# Nanobody substitutions against a Leuconostoc MmcQ-like protein

Target, the MmcQ-like protein from Leuconostoc: MVNQTVTKRIKHFQDFGNSLAHAKAYFRDDWKIIYFDLSGKMFGLLSPTASETSIITLKGDPESNVALREIYSDITAGYYANKKHWNTIKLSTSELSDQEIEKMITHSYKLVYENLPLYVRKAFAASD

Starting nanobody, numbered sequentially along the chain: QVQLVESGGGLVQAGGSLRLSCAASRRTITYFPMAWFRQAPGKEREFVAKISRSGDSTTYGDSVKGRFTISRDNAEYLVYLQMDSLKPEDTAVYYCAASISSRITGDEDDYVYWGQGTQVTVSS

Co-folded model of the target and the binder:
């Protein structure tokens, strides 16, 4: 039951990441994780296999990240150097819907997009 | 989970006033920037007003600027929309929404949590 739900979520969120304009979500052999990539910049990390410890890690605003961790027991601080900007969500969560997680993926993508160099953002806008 | 519930809608004569409230199920309203949107029949949902987490920054849609005021009471977990000088074109369902981003816009896609809406009808 848990592994089937998590298996479906891994595929779904990888597909969702791949559906975002100019983004790719692919397995990185060196990190052993599904890497959400926008113009060479990370906007998420997704466990490649289903287990009780499978996760998705996403960028967010520091104040909102703190608030979300207070609201959801299944959200913890990200395990990266800048953990103020990253939250980790258990994929087995029943506290968050797939739609809520999709909006968090999209928000992470937008945060990274806004920090891309201007010439990159202009090129993306021209090809949209 | 964050739950938002709008109240205070109703029927009011043109030129009148009405105050909408948005209540959250818990303290979470103090953690999020908030907005009001509205949707008239047959039209797309339209941005009305937004307010920062602290309440110190507000922005309004052009059609309501000067007539509507958004405010918040974080101690009581409430957000308000004071609507003055109401016009028939203000008739709509009004929605309260919350974002998980301090960067809030008039774009409805930036808002994660939504209420069910409250009807405001302004008669001529």
């Amino acid at each position: 039951m848990v592994n089937q739900t998590v298996t479906k979520r891994i595929k779904h969120f990888q597909d969702f990441g791949n559906s975002l304009a100019h983004a790719k979500a692919y397995f990185r052999d060196d990190w052993k994780i599904i890497y959400f990539d926008l113009s060479g910049k990370m906007f998420g990390l997704l466990s490649p296999t289903a287990s009780e410890t499978s996760i998705i890690t996403l960028k967010g605003d520091p104040e909102s990240n703190v608030a979300l961790r207070e609201i959801y027991s299944d959200i913890t601080a990200g395990y990266y150097a800048n953990k103020k900007h990253w939250n980790t969500i258990k994929l087995s969560t029943s506290e968050l819907s797939d739609q809520e997680i999709e909006k968090m993926i999209t928000h992470s993508y937008k945060l990274v997009y806004e920090n891309l160099p201007l010439y990159v953002r202009k090129a993306f806008a021209a090809s949209d | 989970q964050v739950q938002l519930v709008e109240s205070g809608g109703g029927l009011v004569q043109a030129g009148g006033s009405l105050r909408l409230s948005c209540a959250a199920s818990r303290r979470t309203i103090t953690y999020f920037p908030m907005a009001w949107f509205r949707q008239a029949p047959g039209k797309e949902r339209e941005f009305v007003a937004k307010i920062s987490r602290s309440g110190d920054s507000t922005t309004y849609g052009d059609s309501v600027k000067g007539r509507f005021t958004i405010s918040r009471d974080n101690a009581e977990y409430l957000v308000y929309l004071q609507m003055d000088s109401l016009k028939p074109e203000d008739t709509a369902v009004y929605y309260c929404a919350a974002s998980i981003s301090s960067r809030i816009t008039g774009d409805e896609d930036d808002y994660v949590y939504w209420g069910q809406g409250t009807q405001v009808t302004v008669s001529s």

All structures and binding effects here are computed, and none has been tested by experiment.

## 1. R26L, S101R, D109Y

Binder Arg26 grazes target Glu70 and Ile71, Ser101 hydrogen-bonds to target Asp61 and rests on His107, and Asp109 has no lasting contact. How does replacing them affect the starting design, our incumbent?

Result: Predicted binding is weaker, so the incumbent stays. Leu26 packs on target Ile71, but binder Thr28 loses that contact. Arg101 gains a salt bridge to target Glu114, yet drops the Asp61 bond and crowds positively charged Lys110, which may outweigh the gain.

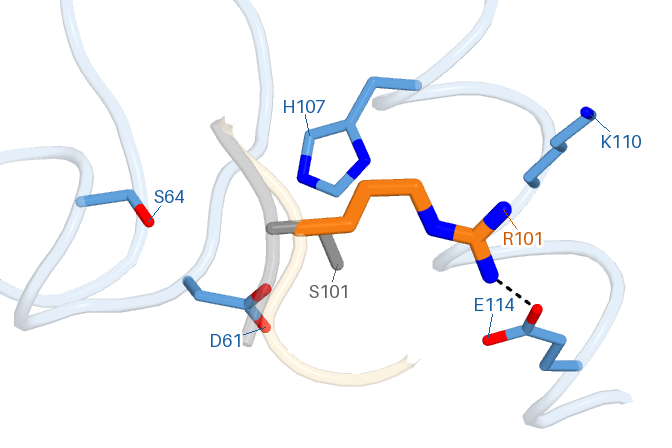
S101R near target Asp61, His107, Lys110 and Glu114, with the old side chain gray, the new one orange and target residues blue. Throughout, dashed lines are the polar contacts of just the one model drawn; the text goes by what most predictions agree on, which may be fewer bonds.

## 2. R26L, R53T, D107R

Binder Arg53, in CDR2, forms a salt bridge with target Glu63 and a hydrogen bond with Ser64, while Asp107 brushes target Lys110. What happens when both change along with Arg26?

Result: Computed binding goes down. Leu26 and Thr53 make no stable contact, and Arg107 puts positive charge near target Lys110. The lost salt bridge and added repulsion are both plausible costs.

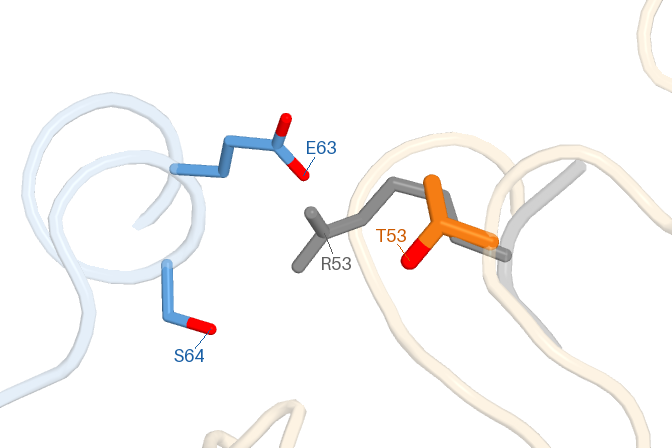
R53T beside target Glu63 and Ser64.

## 3. T28Q, R103V, D109E

Binder Thr28, in CDR1, lies against target Ile71. In CDR3, Arg103 pairs with target Glu114, and Asp109 is free. How does this mutant fare?

Result: It is a better predicted binder and becomes the incumbent. The longer Gln28 spans target Ala67, Glu70 and Ile71, and binder Phe32 gains contact with Ser64. Val103 and Glu109 touch the target only lightly. Broader CDR1 packing may explain the gain, and the Glu114 salt bridge appears dispensable.

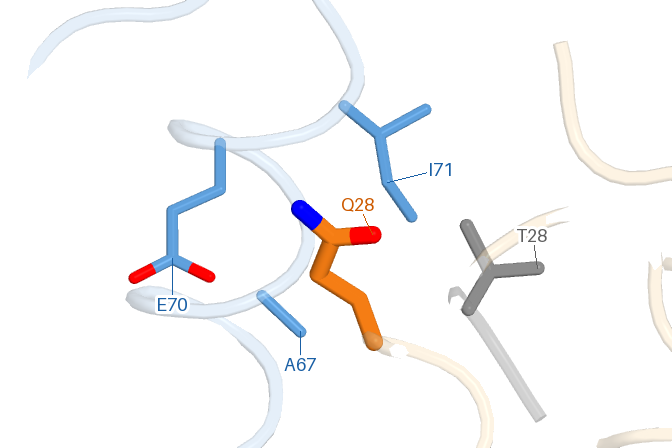
T28Q with target Ala67, Glu70 and Ile71.

## 4. F32M, S102H, V112N

Binder Phe32 covers target Ser64, Ala67 and Ile71. Ser102 hydrogen-bonds to target Asp61 through backbone and side chain, and Val112 sits against target Glu100 and Lys103. What follows from replacing them?

Result: Predicted binding is greatly reduced, and no reliable complex emerges. Losing the aromatic ring or the serine hydroxyl could be responsible, but the substitutions cannot be separated.

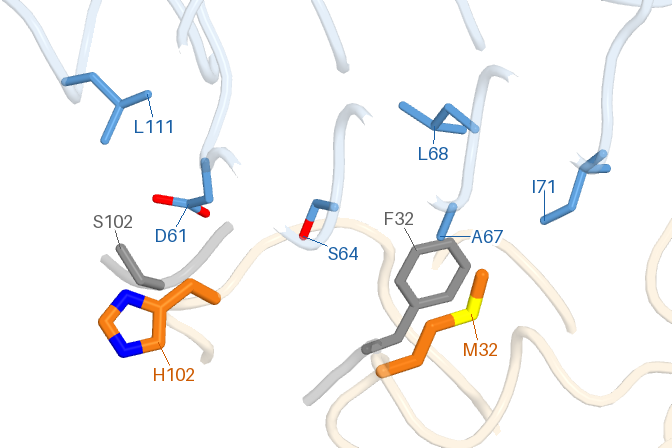
S102H and F32M near target Asp61, Ser64, Ala67 and Ile71.

## 5. Y31R, Y113F

Binder Tyr31 rests on target Glu63 and Ala67, and Tyr113 hydrogen-bonds to target Tyr72. What do a new positive charge and one less hydroxyl do?

Result: Computed binding goes up, making this the incumbent. Arg31 forms a salt bridge with target Glu70, while Phe113 trades its hydrogen bond for packing on target Leu68, Tyr72 and Glu100. Binder Phe32 also reaches Leu68, and the Val2 backbone bonds to Tyr72. Charge pairing, nonpolar burial or both may help.

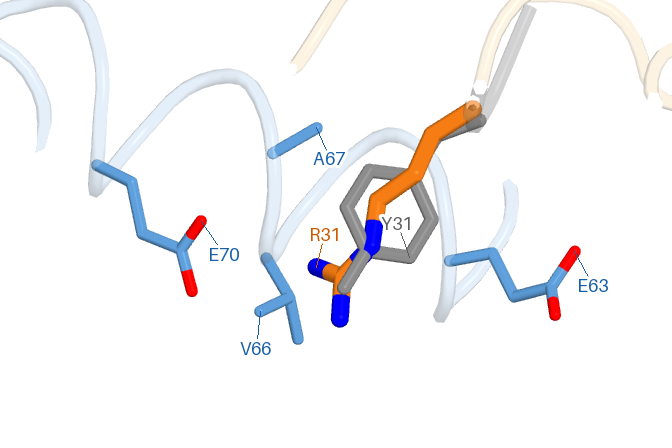
Y31R with target Glu63, Ala67 and Glu70.

## 6. R53D, S101A, V112T

Binder Arg53 still pairs with target Glu63, Ser101 now only skims Asp61, Ser64 and His107, and Val112 contacts target Glu100. How does a charge reversal with two modest substitutions compare?

Result: The mutant is a poorer predicted binder. Asp53 faces the like charge of target Glu63, probably turning attraction into repulsion. Thr112 adds contact with target Lys103, but binder Phe32 leaves Leu68.

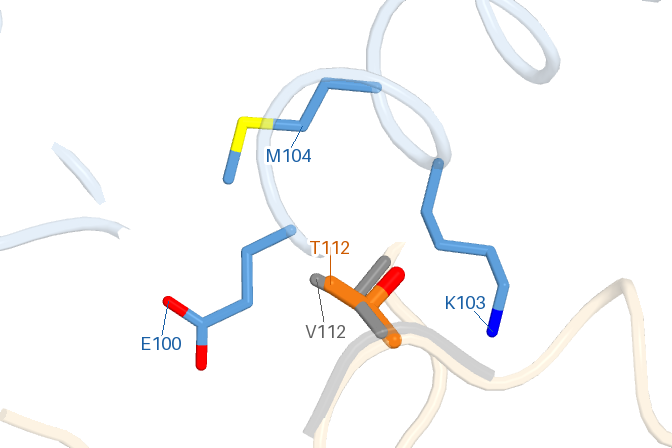
V112T beside target Glu100, Lys103 and Met104.

## 7. D110P, V112K

Binder Asp110 makes a salt bridge with target Lys110, and Val112 lies against target Glu100. What is the effect of proline and lysine here?

Result: Predicted binding is much weaker, with no dependable placement on the target. Proline removes the charge pair and may distort CDR3, while the new lysine could be repelled by target Lys103.

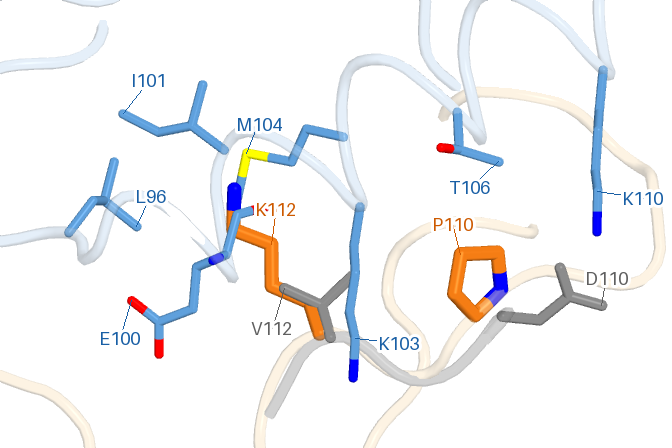
V112K and D110P overlaid on the incumbent's pose, near target Glu100, Lys103 and Lys110.

## 8. I100P, F113A

Binder Ile100 packs against target Leu68, Met104 and His107, its backbone bonded to Ser64. Phe113 covers target Leu68, Tyr72 and Glu100. How do smaller residues perform?

Result: Computed binding goes down steeply, and the binding mode is uncertain. Both substitutions probably uncover the nonpolar patch around target Leu68, and proline also lacks a backbone NH for hydrogen bonding.

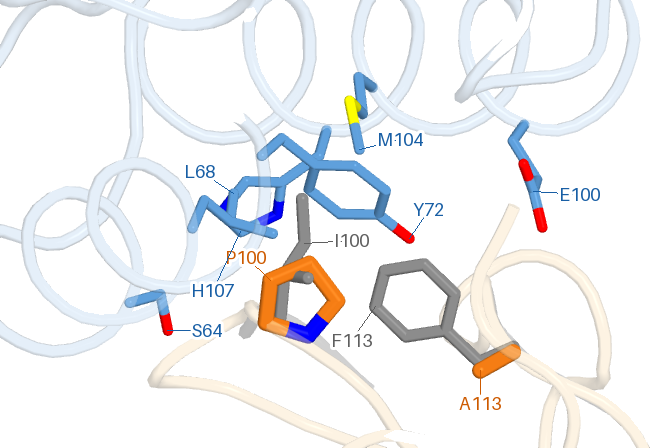
I100P and F113A overlaid on the incumbent's pose, with target Ser64, Leu68, Tyr72 and Met104.

## 9. R53S, S101I, Y111K

Binder Arg53 engages target Glu63 and Ser64, Ser101 makes only glancing contacts, and the Tyr111 backbone bonds to target Lys103. What does this combination do?

Result: It is predicted to weaken binding greatly, and no credible pose is found. Serine cannot keep the Glu63 salt bridge, and the new lysine may add unwelcome positive charge near target Lys103.

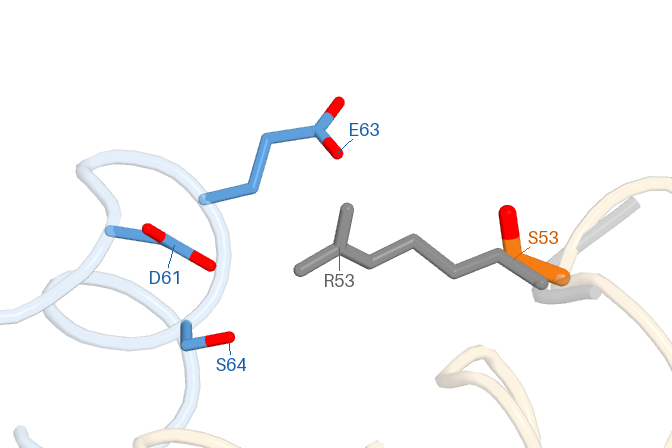
R53S overlaid on the incumbent's pose, beside target Asp61, Glu63 and Ser64.

## 10. S101N, S102H, V112W

Binder Ser101 skims target His107, Ser102 bonds to Asp61, and Val112 touches target Glu100. What happens when all three grow?

Result: Predicted binding is sharply reduced. Asn101 bonds to target His107, and Trp112 bonds to Tyr72 while spreading over Leu96, Glu100, Lys103 and Met104. However, His102 loses the Asp61 hydrogen bonds, and the binder's Arg31 salt bridge, Val2 bond and Phe32 contact with Leu68 disappear. The added bulk may shift the nanobody on its site.

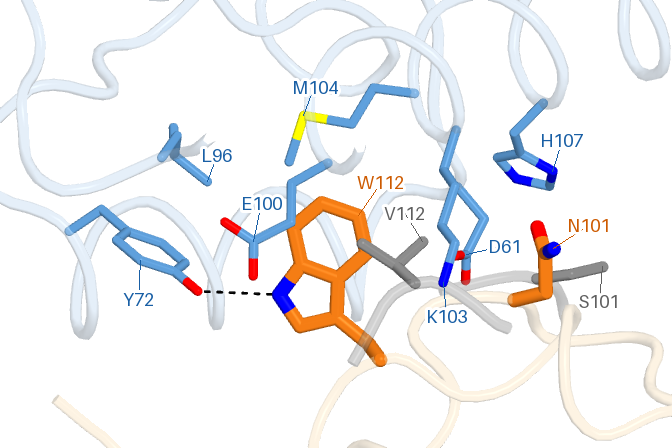
V112W and S101N with target Tyr72, Leu96, Met104 and His107.

## 11. I100L, E108S, D110N

Binder Ile100 sits on target Leu68, Met104 and His107, Glu108 grazes target Lys103, and Asp110 pairs with target Lys110. How do an isomer and two neutralized charges fare?

Result: Predicted binding is weaker. Leu100 keeps the same partners, Ser108 loses touch, and Asn110 retains a hydrogen bond to target Lys110 without the salt bridge. Reduced attraction to the target's lysines is a likely cause.

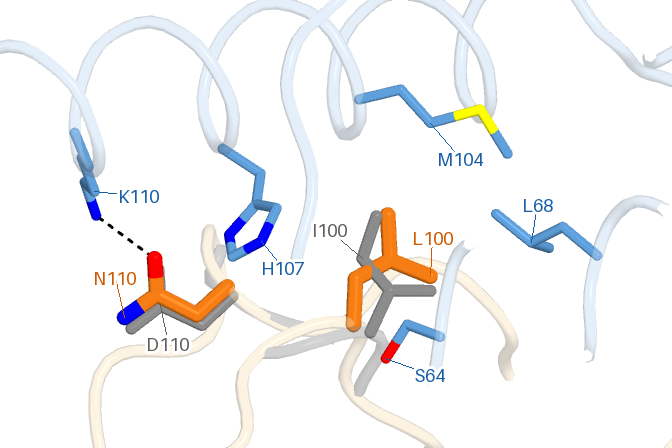
I100L and D110N near target Leu68, Met104, His107 and Lys110.

## 12. R26I, R31Y, S101N

Binder Arg26 leans on target Ile71, Arg31 contacts Ala67 and pairs with Glu70, and Ser101 brushes His107. What comes of restoring Tyr31 alongside two other substitutions?

Result: Computed binding goes down. Ile26 and Tyr31 keep the packing, Asn101 bonds to target His107, and binder Arg27 takes over the Glu70 salt bridge. The binder's Val2 bond to Tyr72 is lost, but the contacts offer no clear explanation.

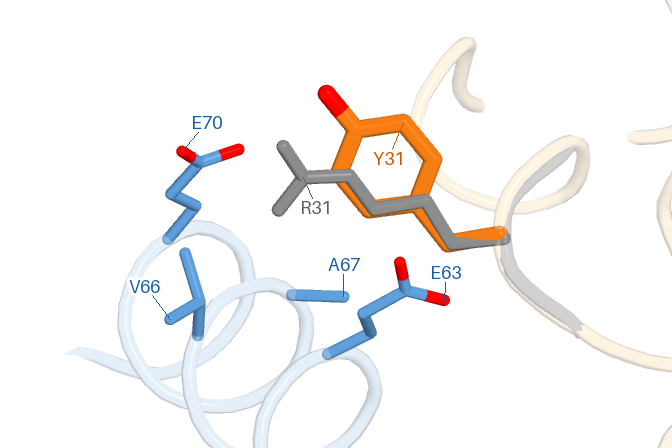
R31Y beside target Glu63, Ala67 and Glu70.

## 13. F32H, I100E

Binder Phe32 lies across target Ser64, Ala67, Leu68 and Ile71, and Ile100 also meets Leu68, along with Met104. How do polar replacements compare?

Result: This is a far poorer predicted binder, with no trustworthy pose. Burying polar groups, especially a carboxylate, against this largely nonpolar surface probably costs hydration that the target cannot repay.

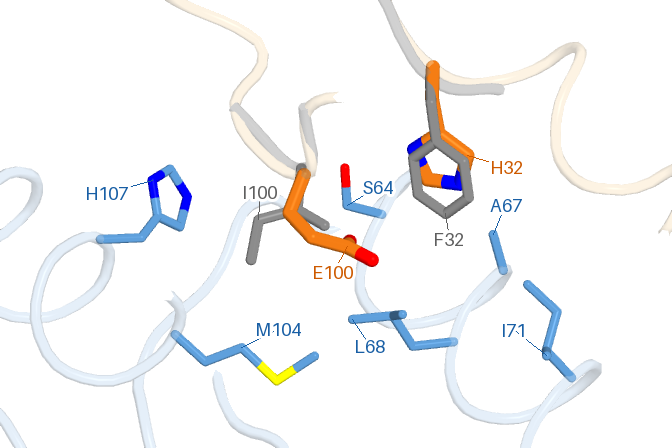
I100E and F32H overlaid on the incumbent's pose, with target Ala67, Leu68, Ile71 and Met104.

## 14. R26Y, Y111F, F113S

Binder Arg26 contacts target Ile71, Tyr111 bonds through its backbone to target Lys103, and Phe113 covers Leu68 and Tyr72. What does redistributing aromatic rings do?

Result: Predicted binding is greatly reduced, and the complex cannot be modeled reliably. Phe111 could keep a backbone bond, so suspicion falls more on losing the ring at binder position 113.

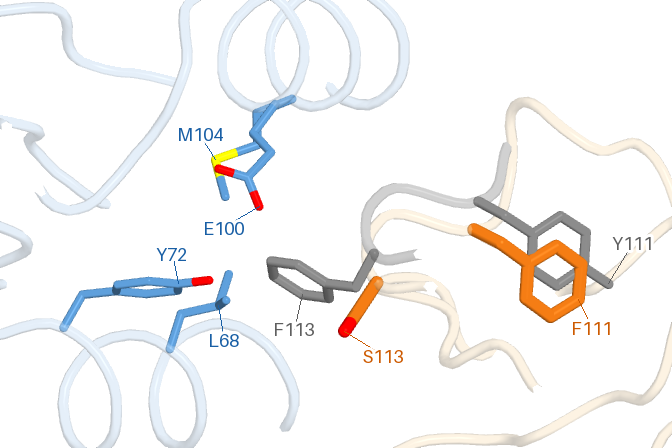
F113S and Y111F near target Leu68, Tyr72, Glu100 and Met104.

## 15. F32M, S102V, F113L

Binder Phe32 and Phe113 both touch target Leu68, while Ser102 bonds to Asp61. What happens with nonaromatic, hydrophobic replacements?

Result: Computed binding goes down a long way, leaving the pose unresolved. Hydrophobicity alone may not replace flat rings, though valine's missing hydroxyl could also account for the drop.

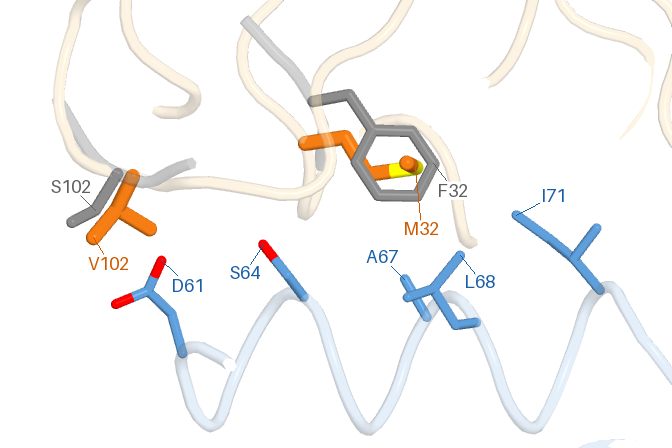
F32M and S102V with target Asp61, Ala67, Leu68 and Ile71.

## 16. S102P, E108I

Binder Ser102 hydrogen-bonds to target Asp61, and Glu108 sits at the edge of target Lys103. How do nonpolar residues perform here?

Result: They are predicted to weaken binding. Pro102 touches target Asp61 but has neither backbone NH nor hydroxyl to offer it, which probably matters. Ile108 still only grazes Lys103, now without a complementary charge.

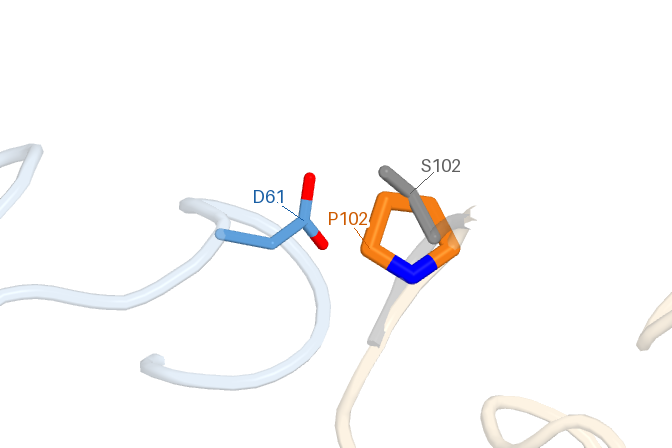
S102P beside target Asp61.

## 17. R31S, I100W, F113Y

Binder Arg31 pairs with target Glu70, Ile100 contacts Leu68, Met104 and His107, and Phe113 packs on Leu68, Tyr72 and Glu100. What do serine, tryptophan and a restored tyrosine do?

Result: Predicted binding is much stronger, and this mutant becomes the incumbent. Trp100 keeps isoleucine's contacts, including the Ser64 backbone bond, and extends to target Glu100. Tyr113 regains its bond to target Tyr72, Ser31 touches Glu63, and Gln28 now bonds to Glu70. Binder Val2 lets go, and Phe32 leaves Leu68. The indole plausibly fills the space between the target's helices better, although no mutant isolates it.

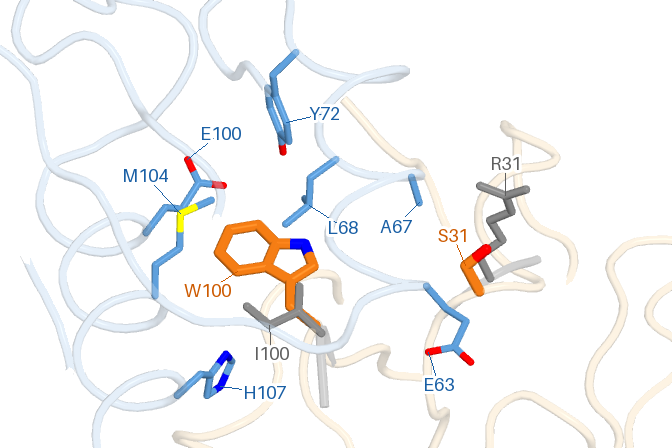
I100W and R31S with target Glu63, Leu68, Glu100, Met104 and His107.

## 18. S102Y, Y113R

Binder Ser102 bonds to target Asp61, and Tyr113 to target Tyr72. How do a bulkier hydroxyl-bearing residue and an arginine compare?

Result: Predicted binding is far weaker. Arg113 keeps the Tyr72 bond and adds a salt bridge to target Glu100. Tyr102 packs on target Asp61 and Leu111 but loses its hydrogen bonds, and binder Trp100 slips off target Glu100 and His107. These central losses probably outweigh new contacts at the edge.

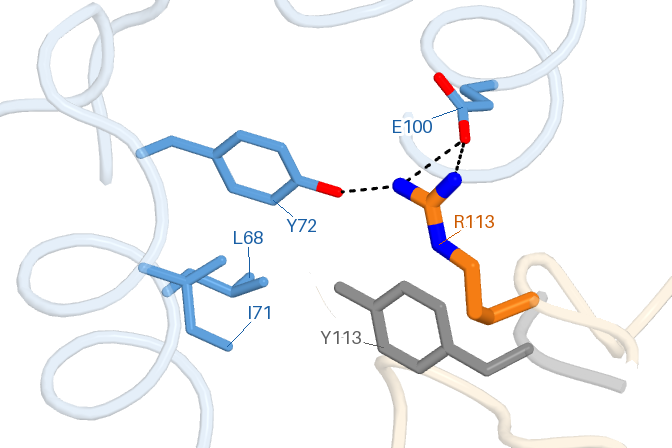
Y113R near target Leu68, Ile71, Tyr72 and Glu100.

## What this target wants

Mutant 17 is the best overall, with a confidently modeled interface and far stronger predicted binding than the start. It carries T28Q, Y31S, I100W, R103V and D109E.

Final nanobody: QVQLVESGGGLVQAGGSLRLSCAASRRQITSFPMAWFRQAPGKEREFVAKISRSGDSTTYGDSVKGRFTISRDNAEYLVYLQMDSLKPEDTAVYYCAASWSSVITGDEEDYVYWGQGTQVTVSS

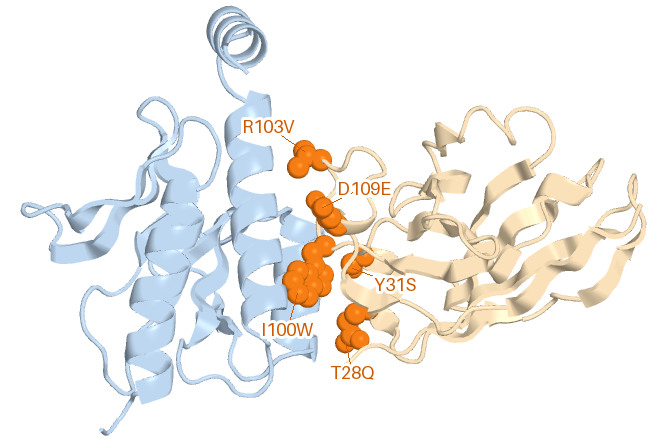
The final complex, with the target pale blue, the binder pale orange and side chains that differ from the start as orange spheres.

Every mutant combines substitutions, so individual preferences are inferences. At the center, the predictions favor a large hydrophobic residue at binder position 100, with tryptophan in the best design, against target Leu68, Met104 and His107. They also favor Phe32 over target Ala67 and Ile71, and tyrosine or phenylalanine at binder position 113 beside target Tyr72.

Around that center, they favor matched polar partners: binder Ser102 for target Asp61, Arg53 for target Asp61 and Glu63, Asp110 for target Lys110, and Gln28 for target Glu70. Binder position 31 accepts arginine or serine, and position 103 can do without its salt bridge. No mutant replacing binder Ser101 or Val112 improves predicted binding.

The predictions disfavor polar or small residues on the nonpolar patch, proline at the CDR3 contacts, like charges near target Glu63 or Lys110, and extra bulk that gains contacts while giving up the hydrogen bonds to target Asp61.